Q: What surface of the target does the binder cover?

A: The target is a globin domain-containing protein from Alphaproteobacteria, and the covered surface is a largely helical, hydrophobic one with scattered polar side chains. The structures are predicted, and the binding outcomes are computed from them rather than measured.

Q: The target's sequence is: MSLTADQVRLVTESYALIGCSPRPYSELFYHRLLLDHPFARALFPDDLRHQAFVFEKTIAILVREVGNIAGLRPTLADLARKHVGYGVRPYQYEAVGAVLIATFSEILGSRFTPEIREAWETVYAETAGVMIAEAYPDG

The starting minibinder, our first baseline, is: DDDDLIEELLELFKDQFEWFEQKLKTTGNPKARWFLFPFYKIFVVAFLVVWRRRGGGGEEEEERRRRRR

Predicted structure:
């Protein structure tokens, strides 16, 4: 599945609006993540400031290159195959994507239209699908 | 000053990438693996995007790969 030019625009413009929020969205993201998944507290450091900073830089980079994520597929092939050994399956739960999209929905409120939601779901699926498709070519 | 920012980002992601790899390798809890892997995927893709912009995936690199065939 590939992003349309309109979806690229929707992601880019909505991300800019999210950046206008007085609080970093990563703060709300990690709050919601650990509220929704309390067992995960033990996996992260007590101080989440560094994790939140890295997460925001990561998302900003992905948004900057959102139209080109599929083009990384050949480079990711070897990496995806190496990660099959971690026991991850294509059908595994994707908590990060769900919490991220819910975070953006809370920040933007009614401005988080169904079209913007679909565009973000497609970005996340494209990112995750690139790694999964190369690791499990038969499905 | 984009070159300095790119190198700083590569080091930041490399450190985070190694942290996630260690957690994924050492956890015996499948639920923890399933929870952490999406973070790892996102960081890996971001790292490769930054790597590609430094010129690791440019025309010179593509041509070097073809010469190795």
């Amino acid at each position: 599945m590939s992003l349309t030019a309109d979806q690229v625009r929707l992601v880019t413009e909505s991300y800019a609006l999210i950046g206008c929020s007085p609080r970093p969205y990563s703060e709300l993201f990690y709050h919601r993540l650990l509220l929704d998944h309390p067992f995960a507290r033990a996996l992260f450091p007590d101080d989440l400031r560094h994790q939140a900073f890295v997460f925001e830089k990561t998302i900003a980079i992905l948004v900057r290159e959102v139209g080109n994520i599929a083009g990384l597929r050949p480079t990711l092939a070897d990496l995806a195959r190496k990660h099959v050994g971690y026991g991850v399956r294509p059908y595994q739960y994707e908590a990060v994507g769900a919490v991220l999209i819910a975070t953006f929905s809370e920040i933007l409120g009614s401005r988080f239209t169904p079209e913007i939601r679909e565009a973000w779901e497609t970005v996340y699926a494209e990112t995750a699908g690139v790694m999964i498709a190369e690791a499990y070519p038969d499905g | 000053d984009d070159d300095d920012l790119i190198e700083e980002l590569l080091e930041l992601f490399k450190d985070q990438f190694e942290w996630f790899e260690q957690k994924l390798k050492t956890t015996g809890n499948p639920k923890a693996r399933w929870f952490l892997f999406p973070f790892y995927k996102i960081f890996v893709v971001a790292f490769l995007v930054v790597w590609r912009r430094r010129g690791g995936g440019g025309e010179e690199e593509e041509e070097r790969r073809r010469r190795r065939r």

Is the interaction likely to be reinforced by the binder substitutions L9F+F13W+L24R+L36F?

A: No, likely badly undermined, with no reliable pose predicted. In the baseline's first helix, L9 and F13 share target I61 and L24 meets target Y86; second-helix L36 meets target L43. Added bulk or charge may be responsible, but the effects cannot be separated.

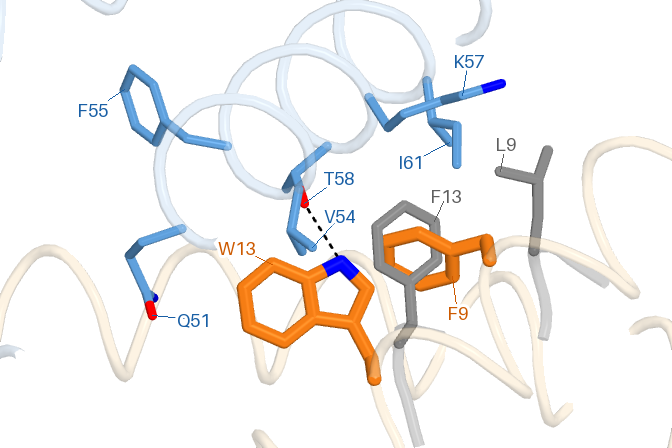
F13W and L9F near target V54, K57, T58 and I61, with old side chains gray, new ones orange and target residues blue. Each close-up shows one of several predicted models, with close polar atoms joined by dashes; the text counts only contacts that most of the models share.

Q: True or false: A32L would cost the binder some binding.

A: False; predicted binding is retained. This second-helix position keeps target L43 and now reaches target F39, without evident benefit. We keep alanine.

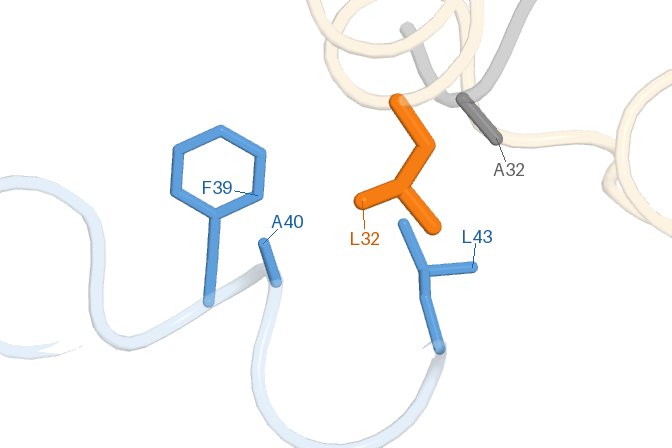
A32L beside target F39, A40 and L43.

Q: After F37L, does the binder bind more or less avidly?

A: Apparently neither; predicted binding looks unchanged. Second-helix F37 lies against target H83, Y86 and V88. Leucine keeps the latter two, suggesting a ring is dispensable. The baseline stands.

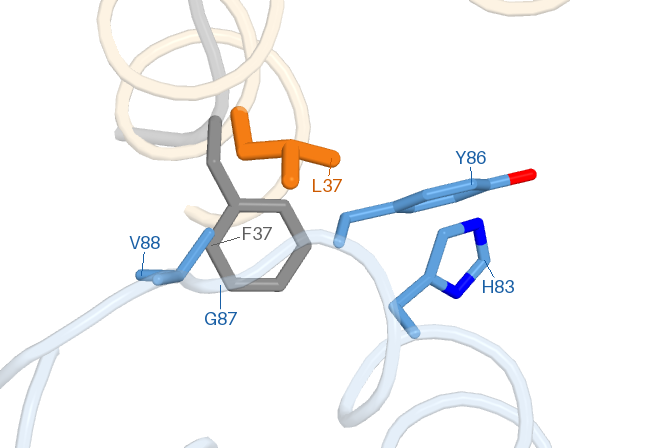
F37L beside target H83, Y86 and V88.

Q: Evaluate E21G+A32G+R33I+I42V: better binder, worse binder, or equivalent?

A: A much worse binder in the prediction, with no dependable pose. Binder A32 rested on target L43, while E21 and R33 only grazed target Y86, and I42 a hydrophobic patch including target V96. The glycines might loosen both helices, though neither is tested alone.

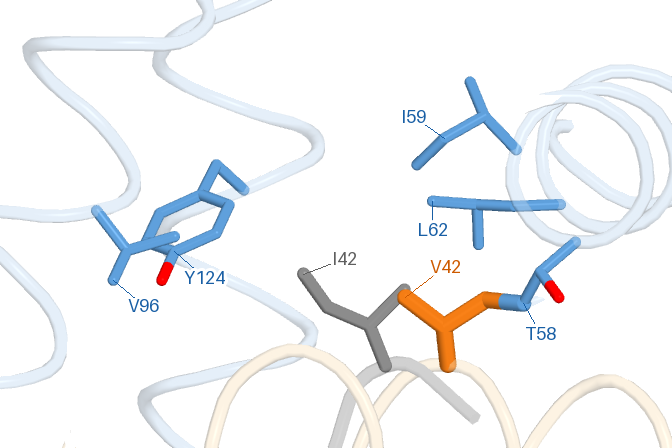
I42V among target T58, I59, L62, V96 and Y124.

Q: Does K31R favour binding or disfavour it?

A: Neither, the prediction suggests. Both side chains offer a positive charge on a long stem, and both lean from the second helix onto target F39. Lysine stays.

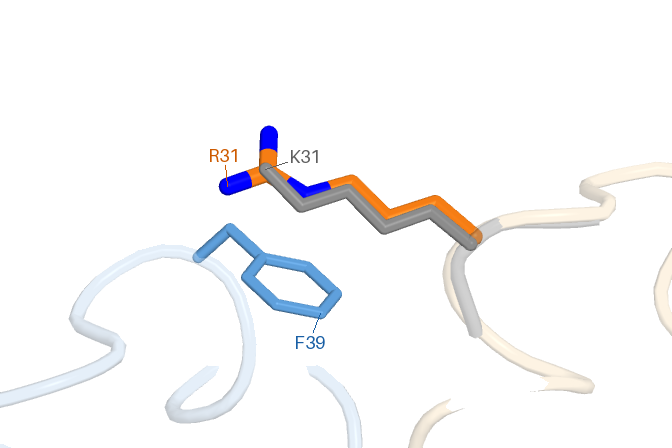
K31R beside target F39.

Q: Does K41R+V45L+A46S+L48E cost us anything in binding?

A: Yes, much predicted binding is lost, and the pose becomes uncertain. Along the second helix, K41 met target M131; V45, target L62, L76 and T127; A46, target T58 and I61; and L48, target T75 and L76. Serine and glutamate may suit this oily stretch poorly, but no single substitution can be blamed.

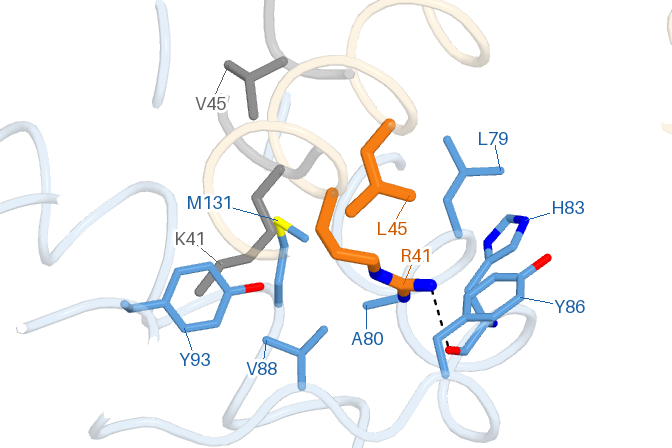
K41R and V45L near target L79, H83, Y93 and M131.

Q: Is the interaction likely to be reinforced by F35Y?

A: No, likely left as is. Second-helix F35 nestles among target L33, H37, F39, A40 and F44. Tyrosine hydrogen-bonds to target H37 and reaches L43 and A95, but gives up L33, F39 and F44. The trade appears even, and phenylalanine stays.

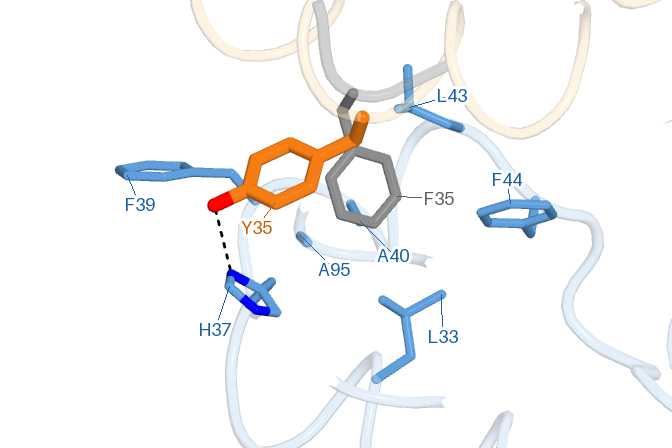
F35Y among target L33, H37, F39, L43 and F44.

Q: True or false: R53L would cost the binder some binding.

A: False; it gains a great deal of predicted binding and becomes the baseline. Late in the second helix, arginine formed a salt bridge with target E65 but sat near the positive target R64. Leucine simply rests against E65, so relief of repulsion may outweigh the lost bridge. Binder R52 also gains a hydrogen bond to target N68's backbone.

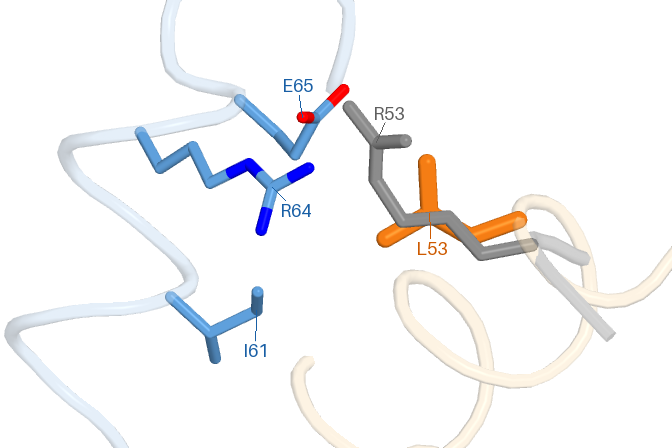
R53L beside target I61, R64 and E65.

Q: After F20I, does the binder bind more or less avidly?

A: More avidly, the prediction says, so it is carried forward. First-helix F20 touched target F44, whereas isoleucine has no lasting target contact. Binder W19 now meets target F44, and binder W34 meets target H37. Perhaps the smaller side chain lets those tryptophans settle.

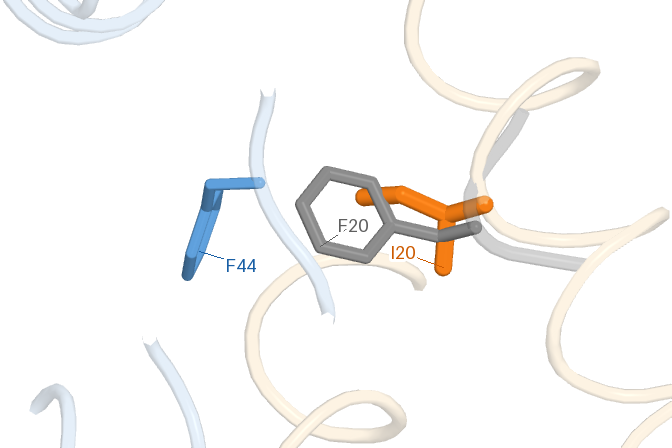
F20I near target F44.

Q: Evaluate Y40R: better, worse, or equivalent?

A: A far worse binder, as modelled. Second-helix Y40 lay against target H83, whereas arginine goes to target Y86. Binder F37 also loses target H83, and binder R52 its bond to target N68. A flexible, charged chain may be a poor replacement for this ring.

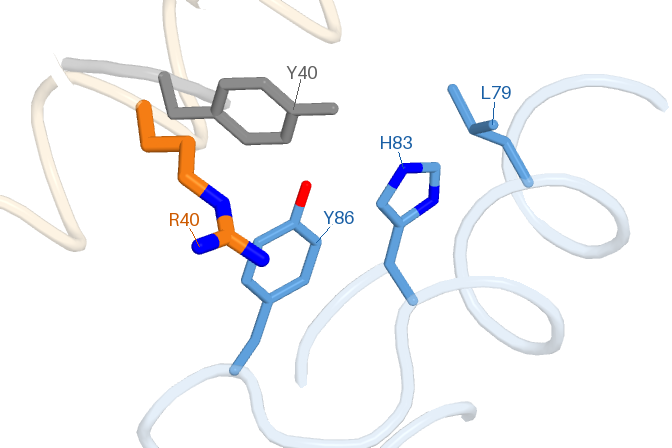
Y40R near target L79, H83 and Y86.

Q: Does A32Y favour binding or disfavour it?

A: It strongly disfavours predicted binding, leaving no trustworthy pose. Alanine sits against target L43. Since leucine was tolerated on an earlier baseline, the space may accept moderate growth but not a large, rigid ring.

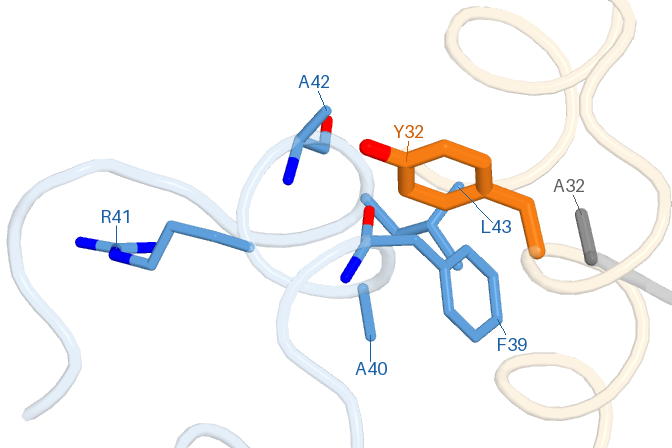
A32Y, laid onto the earlier design's pose, beside target F39, A42 and L43.

Q: Does F13Y+Q16N+F37V+E60Q cost us anything?

A: Yes, a large share of predicted binding. Binder Y13 keeps target I61 and hydrogen-bonds to T58, but no longer touches K57. The shorter binder N16 loses glutamine's bond to target Q51 and only brushes V54. Binder V37 loses target H83, and third-helix position 60 stays out of contact. New hydrogen bonds evidently guarantee nothing, though the culprit is unresolved.

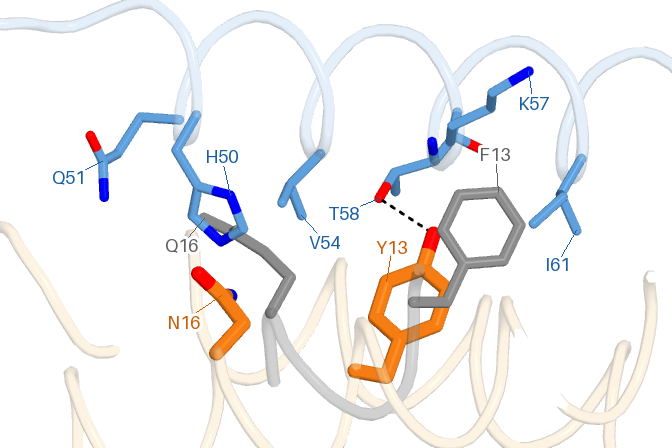
F13Y and Q16N near target Q51, V54, K57, T58 and I61.

Q: Is the interaction likely to be reinforced by F37Y?

A: No, likely undermined. Tyrosine keeps target V88 but loses H83 and Y86, and binder W34 shifts from target H37 to Q92. Leucine was tolerated here, so the added hydroxyl may be what fits poorly.

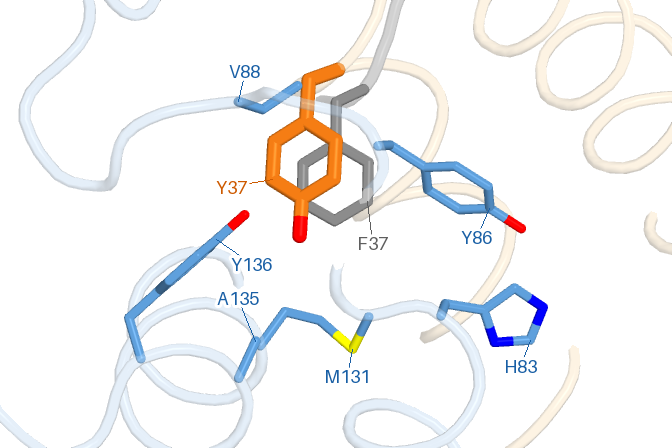
F37Y near target H83, Y86 and V88.

Q: True or false: I42L would cost the binder some binding.

A: False; predicted binding is retained. In the middle of the second helix, isoleucine touches target V96 and Y124, and leucine keeps only Y124. Either hydrophobic shape seems acceptable, and the baseline stands.

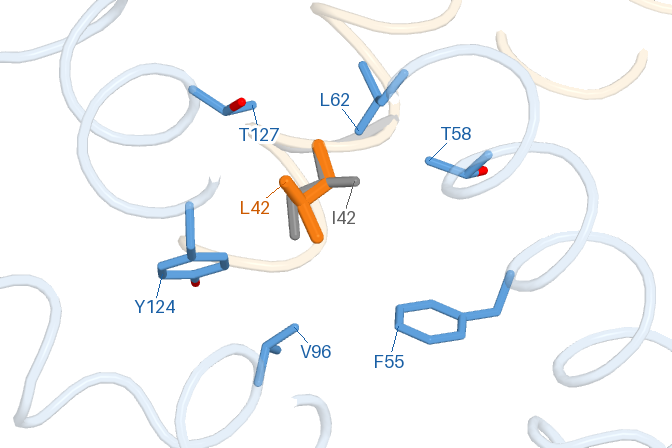
I42L near target V96, Y124 and T127.

Q: After F35M+I42L+V44T+V49A, does the binder bind more or less avidly?

A: More avidly, according to the prediction, and this becomes the baseline. Binder M35 keeps all of phenylalanine's partners, including target L33, F39 and F44, perhaps helped by its flexibility. Binder L42 trades target V96 for T127. Binder positions 44 and 49 ease away from target L79 and E65, respectively, while binder K23, W34 and L36 gain target L43, F39 and F44. I42L alone was neutral, and the credit cannot be assigned further.

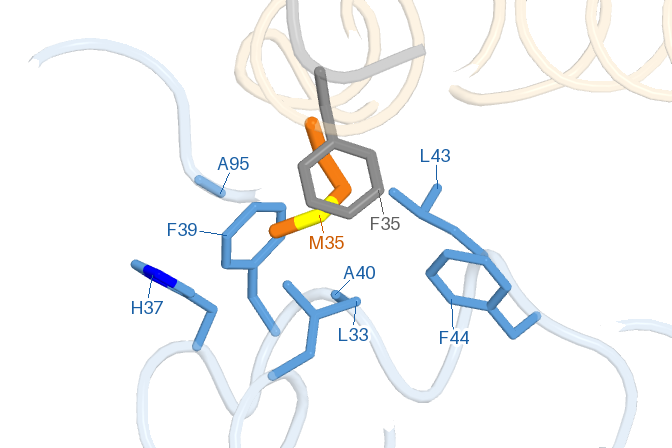
F35M among target L33, H37, F39, L43, F44 and A95.

Q: Evaluate G28S+Y40R+R52S+R68P: better, worse, or equivalent?

A: A worse binder, as computed. Serine gives up binder R52's salt bridge with target E65 and its contact with L72. Loop position 28, position 40 and third-helix position 68 have no persistent target contact before or after. The lost bridge could matter, but Y40R was already harmful alone.

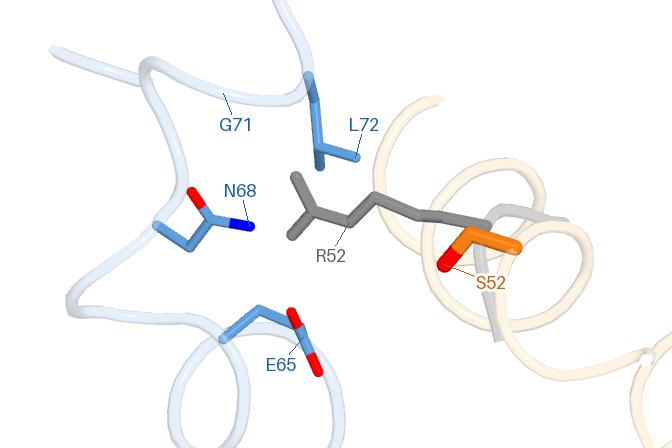
R52S near target E65, N68 and L72.

Q: Does W19Y favour binding or disfavour it?

A: Neither, in the prediction. First-helix W19 lies on target F44 and Q51. Tyrosine keeps F44, swaps Q51 for P45 and hydrogen-bonds to target L43's backbone, while binder R52 loses its salt bridge. The changes may cancel, and tryptophan stays.

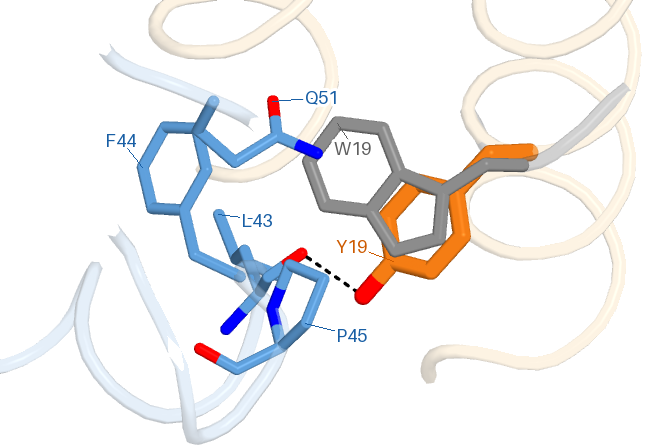
W19Y beside target L43, F44, P45 and Q51.

Q: Which design comes out best overall?

A: The one carrying F20I+F35M+I42L+V44T+V49A+R53L, with a confidently modelled interface and far better predicted binding than the start: DDDDLIEELLELFKDQFEWIEQKLKTTGNPKARWMLFPFYKLFTVAFLAVWRLRGGGGEEEEERRRRRR

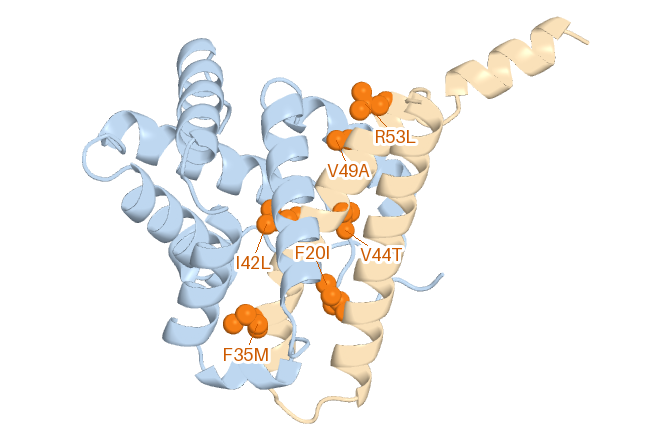
The final complex, with the target pale blue, the binder pale orange and side chains that differ from the start as orange spheres.

Q: What does this target want from a binder?

A: The predictions favour a mostly hydrophobic second helix. Binder M35 and F39 occupy the patch around target L33 and F44, while binder L42, F43, V45, A46 and L48 continue past target Y124, T58, L62 and L76. From the first helix, L12, F13 and Q16 cover target V54 and I61, and an aromatic residue at 19 covers target F44. Binder K41 and R52 pair with target E94 and E65. Many of these positions are never varied alone, so their preferences remain tentative.

The clearest gains come from uncharged leucine at binder position 53, near target R64, and isoleucine in place of phenylalanine at 20. The predictions also favour alanine or leucine at 32, phenylalanine or leucine at 37, and keeping tyrosine at 40. They argue against tyrosine at 32 or 37, arginine at 40 or 53 and, less certainly, glycines within the helices or polar replacements at 46 and 48.